The nanobody covered a largely helical surface of a probable molybdenum cofactor guanylyltransferase from the Bacteroidota/Chlorobiota group, where exposed isoleucine and leucine side chains lay beside acidic ones. Every structure and binding effect described here was computed rather than measured.

Target sequence: MKKDITGIILCGGKSSRMQTNKALLKISGKPVIEIIAERLKSIFNVVLISTNDSKKYNFLNLPLVNDIINDKGPLGGIYSALKLSTTEKNFIISCDMPLINVELIKYLINLNSDKAILLPKSKGRIHQLCGVYSKSVISIIEDVFNLSQVNKSIKGSVYELIEIVPTNLIDVEHLPFYDENQFLNMNSPEDYELIKNIYENQ

Starting nanobody: EVQLQESGGGLVQAGGSLRLSCAASGSISDFVSTGWYRQAPGKQREVVAVIYGKGKAVYVDSVKGRFTISRDNAKNTVYLQMNSLKPEDTAVYYCNVKLLVSSLFPEWGKGTLVTVSS

The two are predicted to dock like this:
């Protein structure tokens, strides 16, 4: 059990393309959020849920974190969770990635990195909500939010944080446990059916 | 501990230019960001420009195209070139830095006063 890194599940985004709370959709009889939480609990001593709807997730018996700053998207959830976390390094994952591989998570958290952010990269994409974030970025996130109030070209996105904070990008395509499906995001009913089929045919 | 010294302020006519300097006691290449901030009388301190360790510069919209932030790592100095100055740019200007290993700003310095007369 990792005691020096907190696992954080981000589950605060709006599901505009889905009519229901996607984190509570079931795969093999389990809510998606529970699948992800069980995987993180197998690795981390502490697991937090970042959400604005704590009542929906009480059944997980995990600490819950509300957004401190409303309407700031995933970066707001990261900020709020990092502020509450008691560990310098934190593994952050979106609640829409139920196929995430435990071996990939273990690989990422055990890498030696002097960078404040460490993220996997595959197929030309940076997987922003599947990686290690240091509490040291809290003040930089605050800067991004403050700048977004006075510079209209700044949206307050996770990508904007990654552009300004030293980040270790890890090419994961060559790893023996690599499977691009683990990065599938459940953003639509079609994604849900695809992910459910993959999960249930393992 | 990082110590910062602002200089280059003064009185200037509207439309004029000034160059502010910020000398740091530590290596500025070790900072994730270095920024210029200003406080007008009766106002809160606000960000003006920030330059990040990767070299990206960001400006408040009111100074875009008029102000340029830059740094000289060899001299441990950050600059703010202010052109086309307006009376609303009148303020005490401060520099500050951020480190990855600390969420705390160094203590603010005394700043340097910029007065723009119409």
């Amino acid at each position: 059990m990792k005691k020096d890194i907190t696992g954080i599940i981000l589950c605060g985004g709006k599901s505009s393309r889905m009519q229901t709370n996607k984190a509570l959709l079931k795969i093999s009889g389990k809510p998606v959020i529970e699948i992800i939480a069980e995987r993180l609990k197998s690795i981390f001593n502490v697991v937090l849920i970042s959400t604005n709807d704590s009542k929906k997730y009480n059944f997980l018996n995990l600490p819950l974190v509300n957004d401190i700053i409303n309407d700031k998207g995933p970066l707001g959830g990261i900020y709020s969770a990092l502020k509450l976390s008691t560990t310098e390094k934190n593994f952050i994952i979106s609640c829409d990635m139920p196929l995430i591989n435990v071996e990939l998570i273990k690989y990422l958290i055990n890498l030696n990195s002097d960078k404040a952010i460490l993220l996997p990269k595959s197929k030309g994409r940076i997987h922003q909500l599947c990686g290690v974030y240091s509490k040291s970025v809290i003040s930089i996130i605050e800067d991004v939010f403050n700048l977004s109030q006075v510079n209209k070209s700044i949206k307050g996105s996770v990508y904007e944080l990654i552009e300004i904070v030293p980040t270790n990008l890890i090419d994961v395509e060559h790893l023996p446990f690599y499977d691009e499906n683990q990065f599938l995001n459940m953003n639509s009913p079609e994604d849900y059916e695809l992910i459910k089929n993959i999960y249930e045919n393992q | 501990e990082v110590q910062l010294q602002e200089s280059g302020g003064g009185l200037v006519q509207a439309g004029g230019s000034l160059r502010l300097s910020c000398a740091a006691s530590g290596s500025i290449s070790d900072f994730v960001s270095t920024g210029w901030y200003r406080q007008a009388p009766g106002k809160q301190r606000e960000v003006v420009a920030v330059i990040y360790g990767k070299g990206k510069a960001v400006y408040v919209d009111s100074v875009k195209g008029r102000f340029t932030i830059s740094r000289d790592n060899a001299k441990n100095t950050v600059y703010l070139q202010m052109n086309s100055l307006k009376p609303e740019d009148t303020a005490v200007y401060y520099c500050n830095v951020k480190l990855l290993v600390s969420s705390l700003f160094p203590e603010w310095g005394k700043g340097t006063l910029v007065t723009v007369s119409s």

Numbering runs sequentially along each chain, not by an antibody scheme. At the start, the binder's CDR2 faced the target from Leu147 to Val165, helped by framework residues. CDR1 touched the target's Ile140, while CDR3 reached Ala116, Pro166 and the helix running from Ser136 to Asp143.

## Variant 1: positions 52, 54 and 58

The p.Tyr52Lys, p.Lys54Arg, p.Val58Asp mutant was predicted to bind less avidly than the starting design, the initial running best. In the binder's CDR2, Tyr52 had rested on the target's Ile164, Lys54 had hydrogen-bonded to the backbone of Ile162 and Val165, and Val58 had lain against Leu147 and Ile154. The mutant could not be placed reliably, and this variant alone could not apportion the blame.

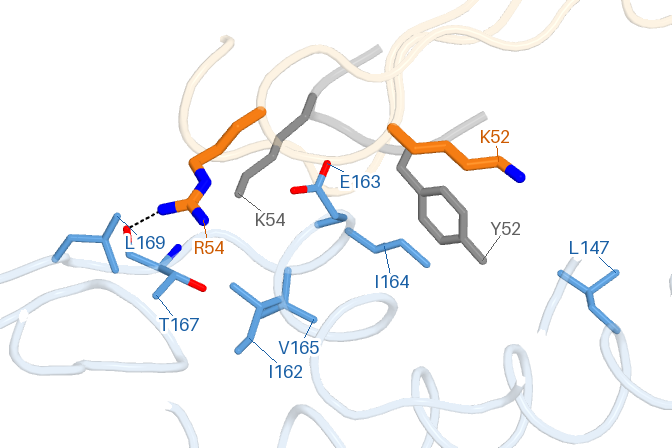
Mutations p.Lys54Arg and p.Tyr52Lys near the target's Leu147 and Ile162 to Val165, with old side chains gray, new ones orange and target residues blue. Throughout, dashed lines are the polar contacts of just the one model drawn; the text counts only contacts that most of the models share.

## Variant 2: position 98

For the binder carrying p.Lys98Thr, predicted association was disfavored relative to the running best. Lys98 in CDR3 had formed a salt bridge with the target's Asp143, hydrogen-bonded to the Ser139 backbone and leaned on Ile140. The mutant's position was uncertain, but short, neutral threonine presumably lacked the necessary reach and charge.

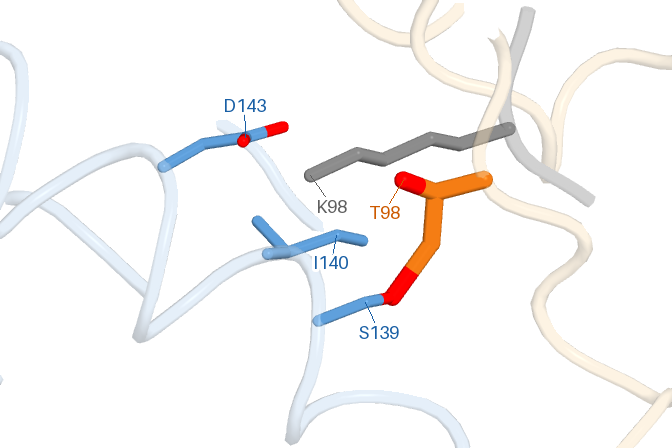
Mutation p.Lys98Thr beside the target's Ser139, Ile140 and Asp143.

## Variant 3: position 52

With p.Tyr52Arg in place, the modelled binder appeared to underperform the running best. No dependable binding geometry emerged. The target's Ile164 offered a hydrocarbon surface, which probably suited an aromatic ring better than a flexible, charged side chain.

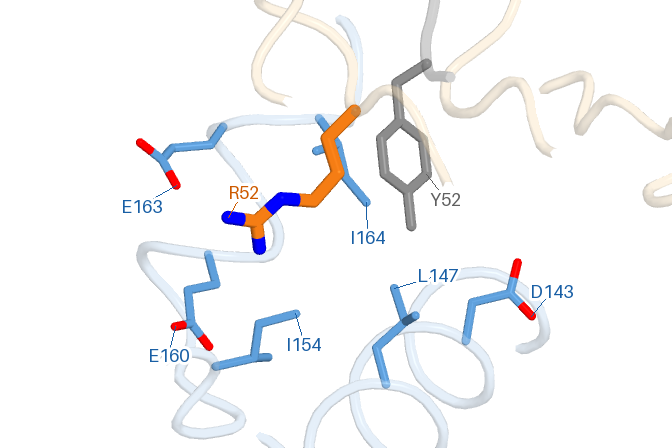
Mutation p.Tyr52Arg among the target's Asp143, Leu147, Glu163 and Ile164.

## Variant 4: position 100

The p.Leu100Arg change was predicted to hurt binding. Leu100 in CDR3 had nestled against the target's Ala116 and Pro166, with a backbone hydrogen bond to Ser136. The mutant found no convincing fit, perhaps because arginine was too long and polar for that spot.

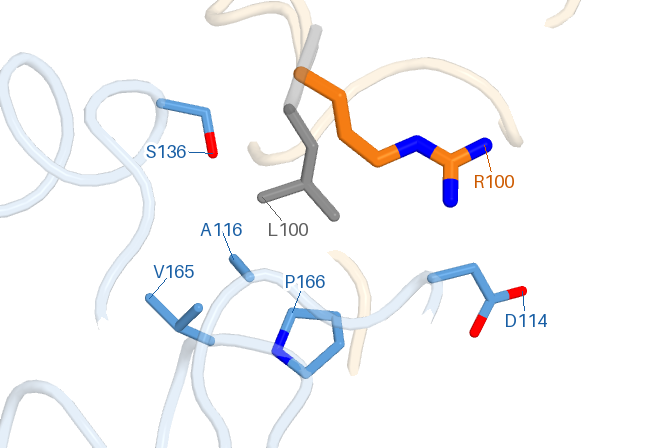
Mutation p.Leu100Arg near the target's Ala116, Ser136 and Pro166.

## Variant 5: position 54

The p.Lys54Arg mutant was expected to bind less avidly than the running best. Its placement was unresolved, although the positive charge was preserved. Arginine's broad tip may have fitted poorly where lysine had met the target backbone at Ile162 and Val165.

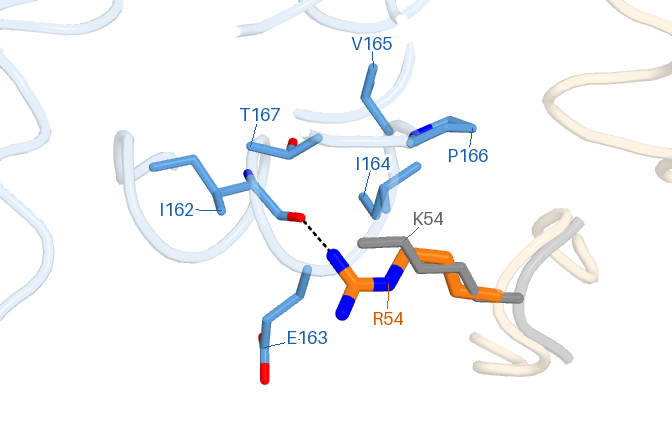
Mutation p.Lys54Arg alongside the target's Ile162 to Thr167.

## Variant 6: position 58

For the binder carrying p.Val58Glu, predicted association was favored over the running best. Valine had touched the target's Leu147 and Ile154, whereas glutamate touched only Ile154, so the contacts did not explain the gain. Glutamate's methylene groups can cover a nonpolar neighbor while its charge stays in water, which may have made it acceptable here. This variant became the running best.

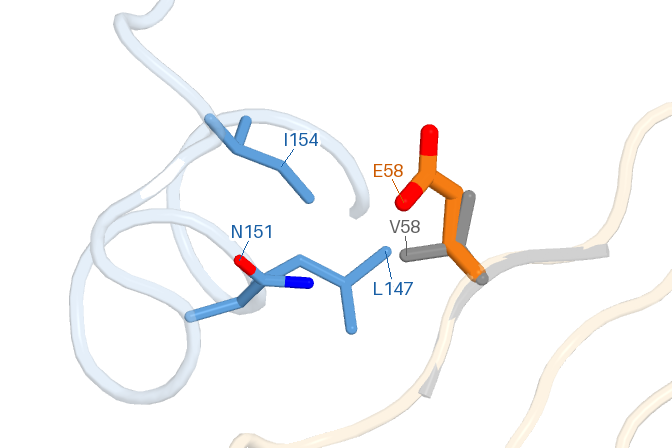
Mutation p.Val58Glu near the target's Leu147, Asn151 and Ile154.

## Variant 7: position 54

With p.Lys54Pro in place, the modelled binder appeared to fall short of the running best. Lys54 had been hydrogen-bonding to the target's Ile162 backbone and lying along Glu163 and Ile164. Proline merely grazed Ile164, and its rigid ring may also have constrained CDR2.

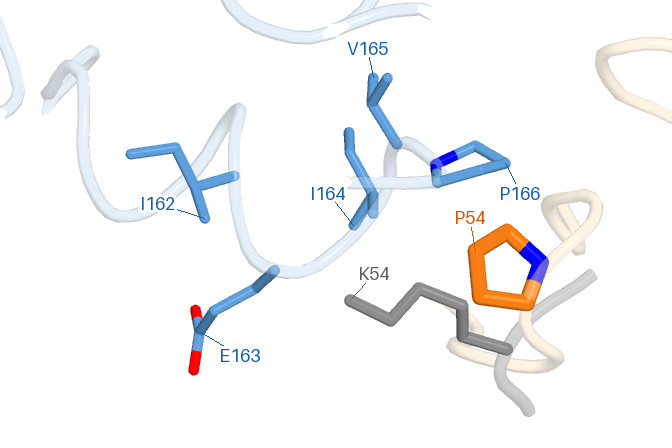
Mutation p.Lys54Pro facing the target's Ile162 to Pro166.

## Variant 8: positions 59, 100 and 103

Together, p.Tyr59Lys, p.Leu100Phe and p.Ser103Thr were predicted to hurt binding. Binder position 59 kept its backbone hydrogen bond to the target's Asn151, and position 103 stayed clear of the target. Phe100 lost leucine's contacts with Ala116, Ser136 and Pro166, making its bulk a plausible but unproven cause.

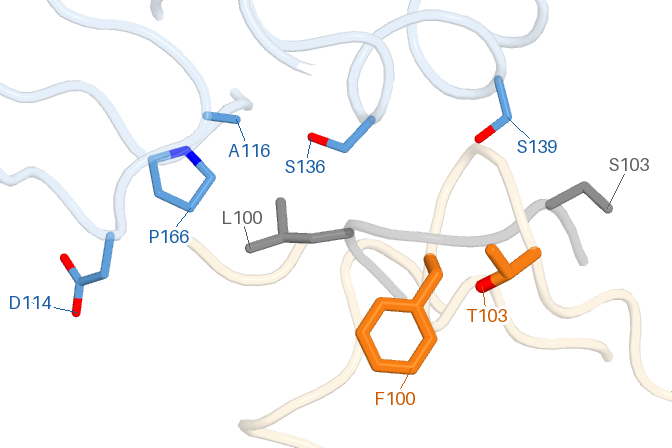
Mutations p.Leu100Phe and p.Ser103Thr near the target's Ala116, Ser136, Ser139 and Pro166.

## Variant 9: position 54

The p.Lys54Val mutant was expected to bind about as well as the running best. Valine gave up the hydrogen bond to the target's Ile162 but sat against Ile164. Neither that bond nor the charge therefore seemed essential, and arginine and proline had more likely suffered from their shapes. Lys54 was retained.

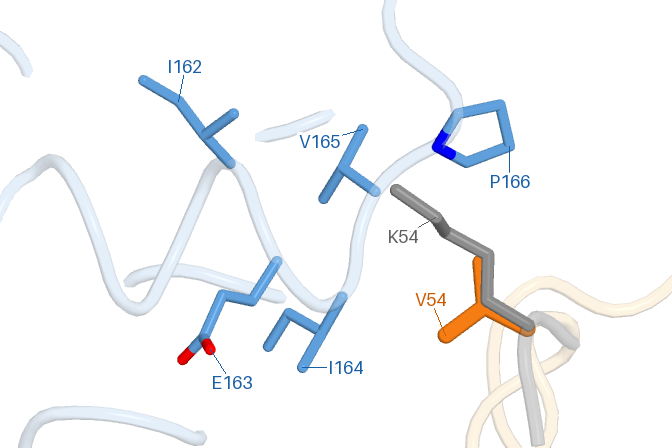
Mutation p.Lys54Val beside the target's Ile162, Glu163 and Ile164.

## Variant 10: position 56

For the binder carrying p.Lys56Tyr, predicted association was strongly disfavored relative to the running best. Lys56 in CDR2 had paired with the target's Glu163. Tyrosine could not replace that salt bridge, a likely reason why no trustworthy complex emerged.

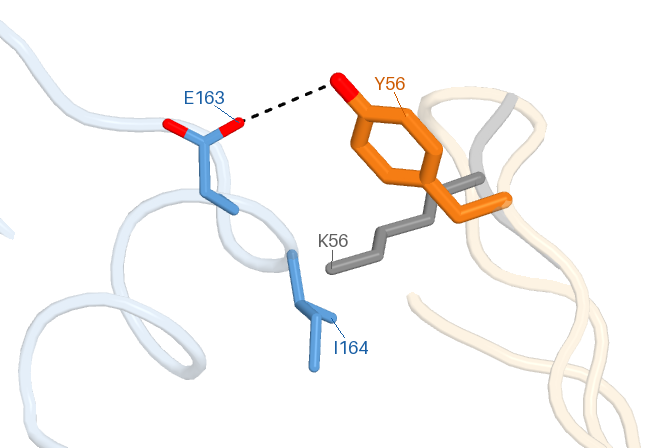
Mutation p.Lys56Tyr beside the target's Glu163 and Ile164.

## Variant 11: positions 53, 101 and 106

With p.Gly53Ala, p.Val101Thr and p.Pro106Arg in place, the modelled binder appeared to outbind the running best. None of the original residues had made lasting target contact. Ala53 still made none and Thr101 brushed the target's Ser136, but Arg106 in CDR3 formed a salt bridge with Asp143. The binder's Leu100 also traded its backbone hydrogen bond to Ser136 for packing there. The new charge pair was the likeliest contributor, though it was not tested alone. All three mutations were carried forward.

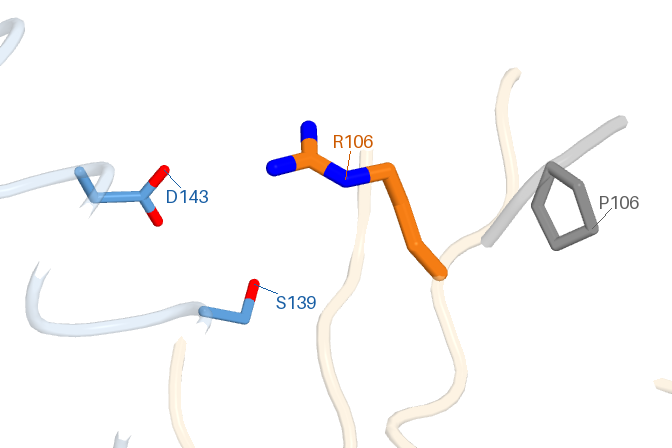
Mutation p.Pro106Arg near the target's Ser139 and Asp143, with the old binder superimposed on the new pose.

## Variant 12: positions 100 and 104

The combination of p.Leu100Ala and p.Leu104Gly was predicted to help binding. Ala100 relinquished the target's Ala116, Ser136 and Pro166, while Gly104 only skimmed Ser139, where leucine had rested. The binder's Lys98 also stopped packing against Asp143 but kept its salt bridge. These losses did not explain the improvement, although smaller side chains may have let CDR3 settle with less strain. Both mutations joined the running best.

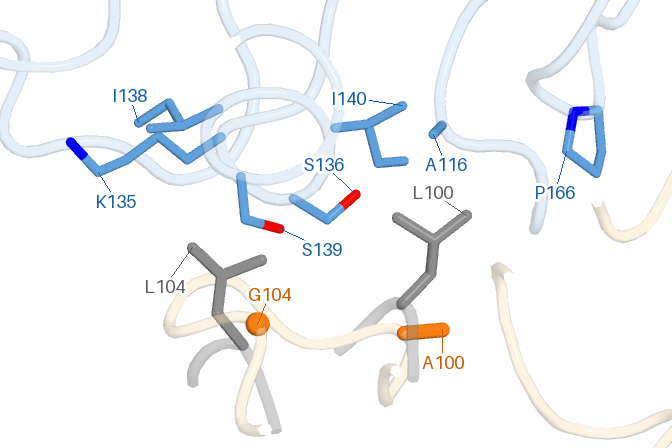
Mutations p.Leu100Ala and p.Leu104Gly near the target's Ala116, Ser136, Ser139 and Pro166.

## Variant 13: positions 50, 104 and 106

The p.Val50Arg, p.Gly104Ala, p.Arg106Leu mutant was expected to bind far less avidly than the running best. In CDR2, Val50 had only just reached the target's Leu147, whereas Arg50 pressed against it and formed a salt bridge with Asp143. Leu106 lost its own link to Asp143, and Ala104 lost touch with Ser139. The binder's Lys98 gained contacts, while Lys54 slipped off Val165. A salt bridge from position 50 was apparently no substitute for one from 106, though crowding or the loss of glycine could also have mattered.

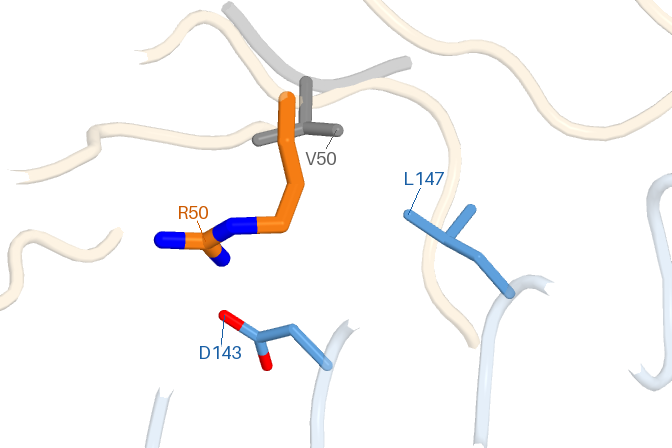
Mutation p.Val50Arg beside the target's Asp143 and Leu147.

## Variant 14: positions 52 and 103

For the binder carrying p.Tyr52Phe and p.Ser103Gly, predicted association was disfavored relative to the running best. Phe52 kept the target's Ile164 and added Ile140, Asp143 and Leu147. Gly103 lost a faint contact with Ser139, whose backbone regained a hydrogen bond from the binder's Lys98. The richer contacts did not account for the decline, which could have reflected the missing tyrosine hydroxyl or a looser CDR3.

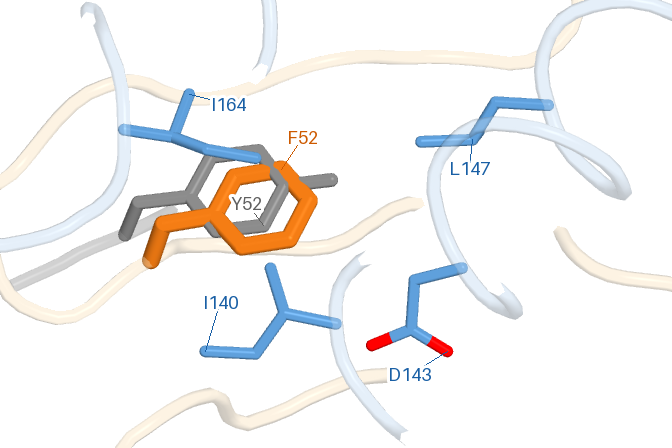
Mutation p.Tyr52Phe among the target's Ile140, Asp143, Leu147 and Ile164.

## Variant 15: positions 54 and 98

With p.Lys54Trp and p.Lys98Leu in place, the modelled binder appeared to underperform the running best by a wide margin. Its location on the target was doubtful. Leucine removed a salt bridge to Asp143, echoing variant 2, and tryptophan may have been too large where lysine had stretched along Ile162 to Pro166.

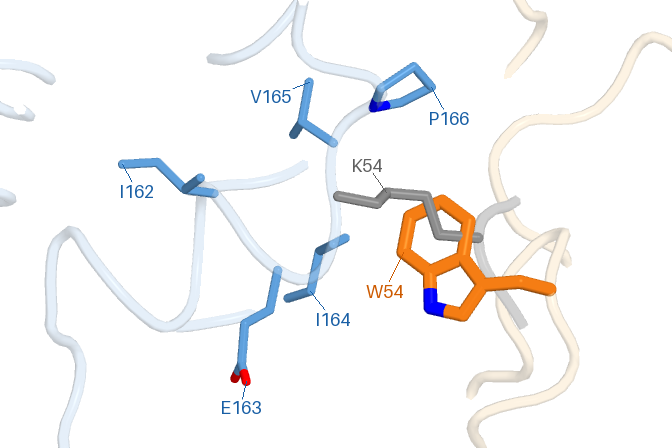
Mutation p.Lys54Trp alongside the target's Ile162 to Pro166.

## Variant 16: positions 56, 98 and 103

Together, p.Lys56Gly, p.Lys98Gln and p.Ser103Asn were predicted to hurt binding severely. The binder's Ser103 had scarcely met the target's Ser139, but the two lysines had formed salt bridges with Glu163 and Asp143. Losing both charges probably explained why the mutant could not be positioned with any certainty.

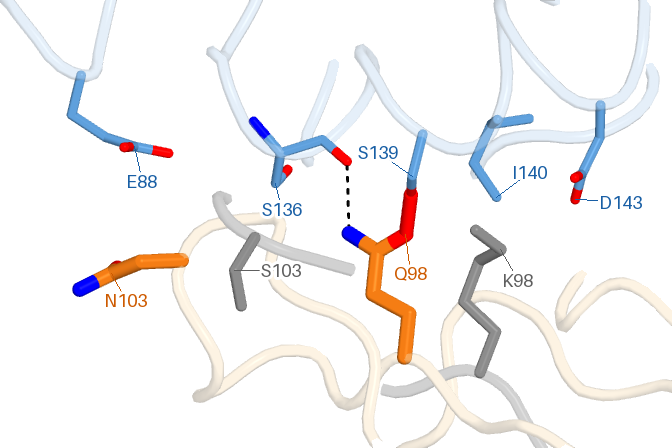
Mutations p.Lys98Gln and p.Ser103Asn near the target's Glu88, Ser139 and Asp143.

## What the predictions favored

The best design overall was variant 12, carrying p.Gly53Ala, p.Val58Glu, p.Leu100Ala, p.Val101Thr, p.Leu104Gly and p.Pro106Arg. It was predicted to bind far better than the starting design, with a confidently modelled interface.

Final nanobody: EVQLQESGGGLVQAGGSLRLSCAASGSISDFVSTGWYRQAPGKQREVVAVIYAKGKAEYVDSVKGRFTISRDNAKNTVYLQMNSLKPEDTAVYYCNVKLATSSGFREWGKGTLVTVSS

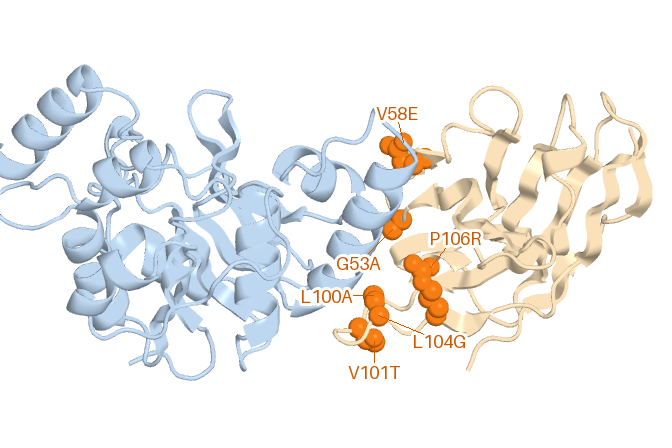
The final complex, with the target pale blue, the binder pale orange and side chains that differ from the start shown as orange spheres.

The predictions favored long, positive side chains facing the target's acids: binder Lys56 against Glu163, and Lys98 and Arg106 against Asp143. Every variant that removed one fared worse, although only positions 56 and 98 were tested singly.

The target's nonpolar patches were covered by binder Val32 on Ile140, Val47 on Leu147, Tyr52 on Ile164 and Val60 on Val150. Glu58, preferred over valine, lay against Leu147 and Ile154 in the final model. Binder Tyr59, Asp61 and Lys64 supplied hydrogen bonds along the target's Val150 to Ser153, and Ser102 reached Glu88, though their individual worth was untested.

Binder position 54 accepted lysine or valine, and positions 100 and 104 did best as a small pair. The predictions argued against arginine at 52, 54 or 100, proline at 54, and judging a design by how many contacts it made.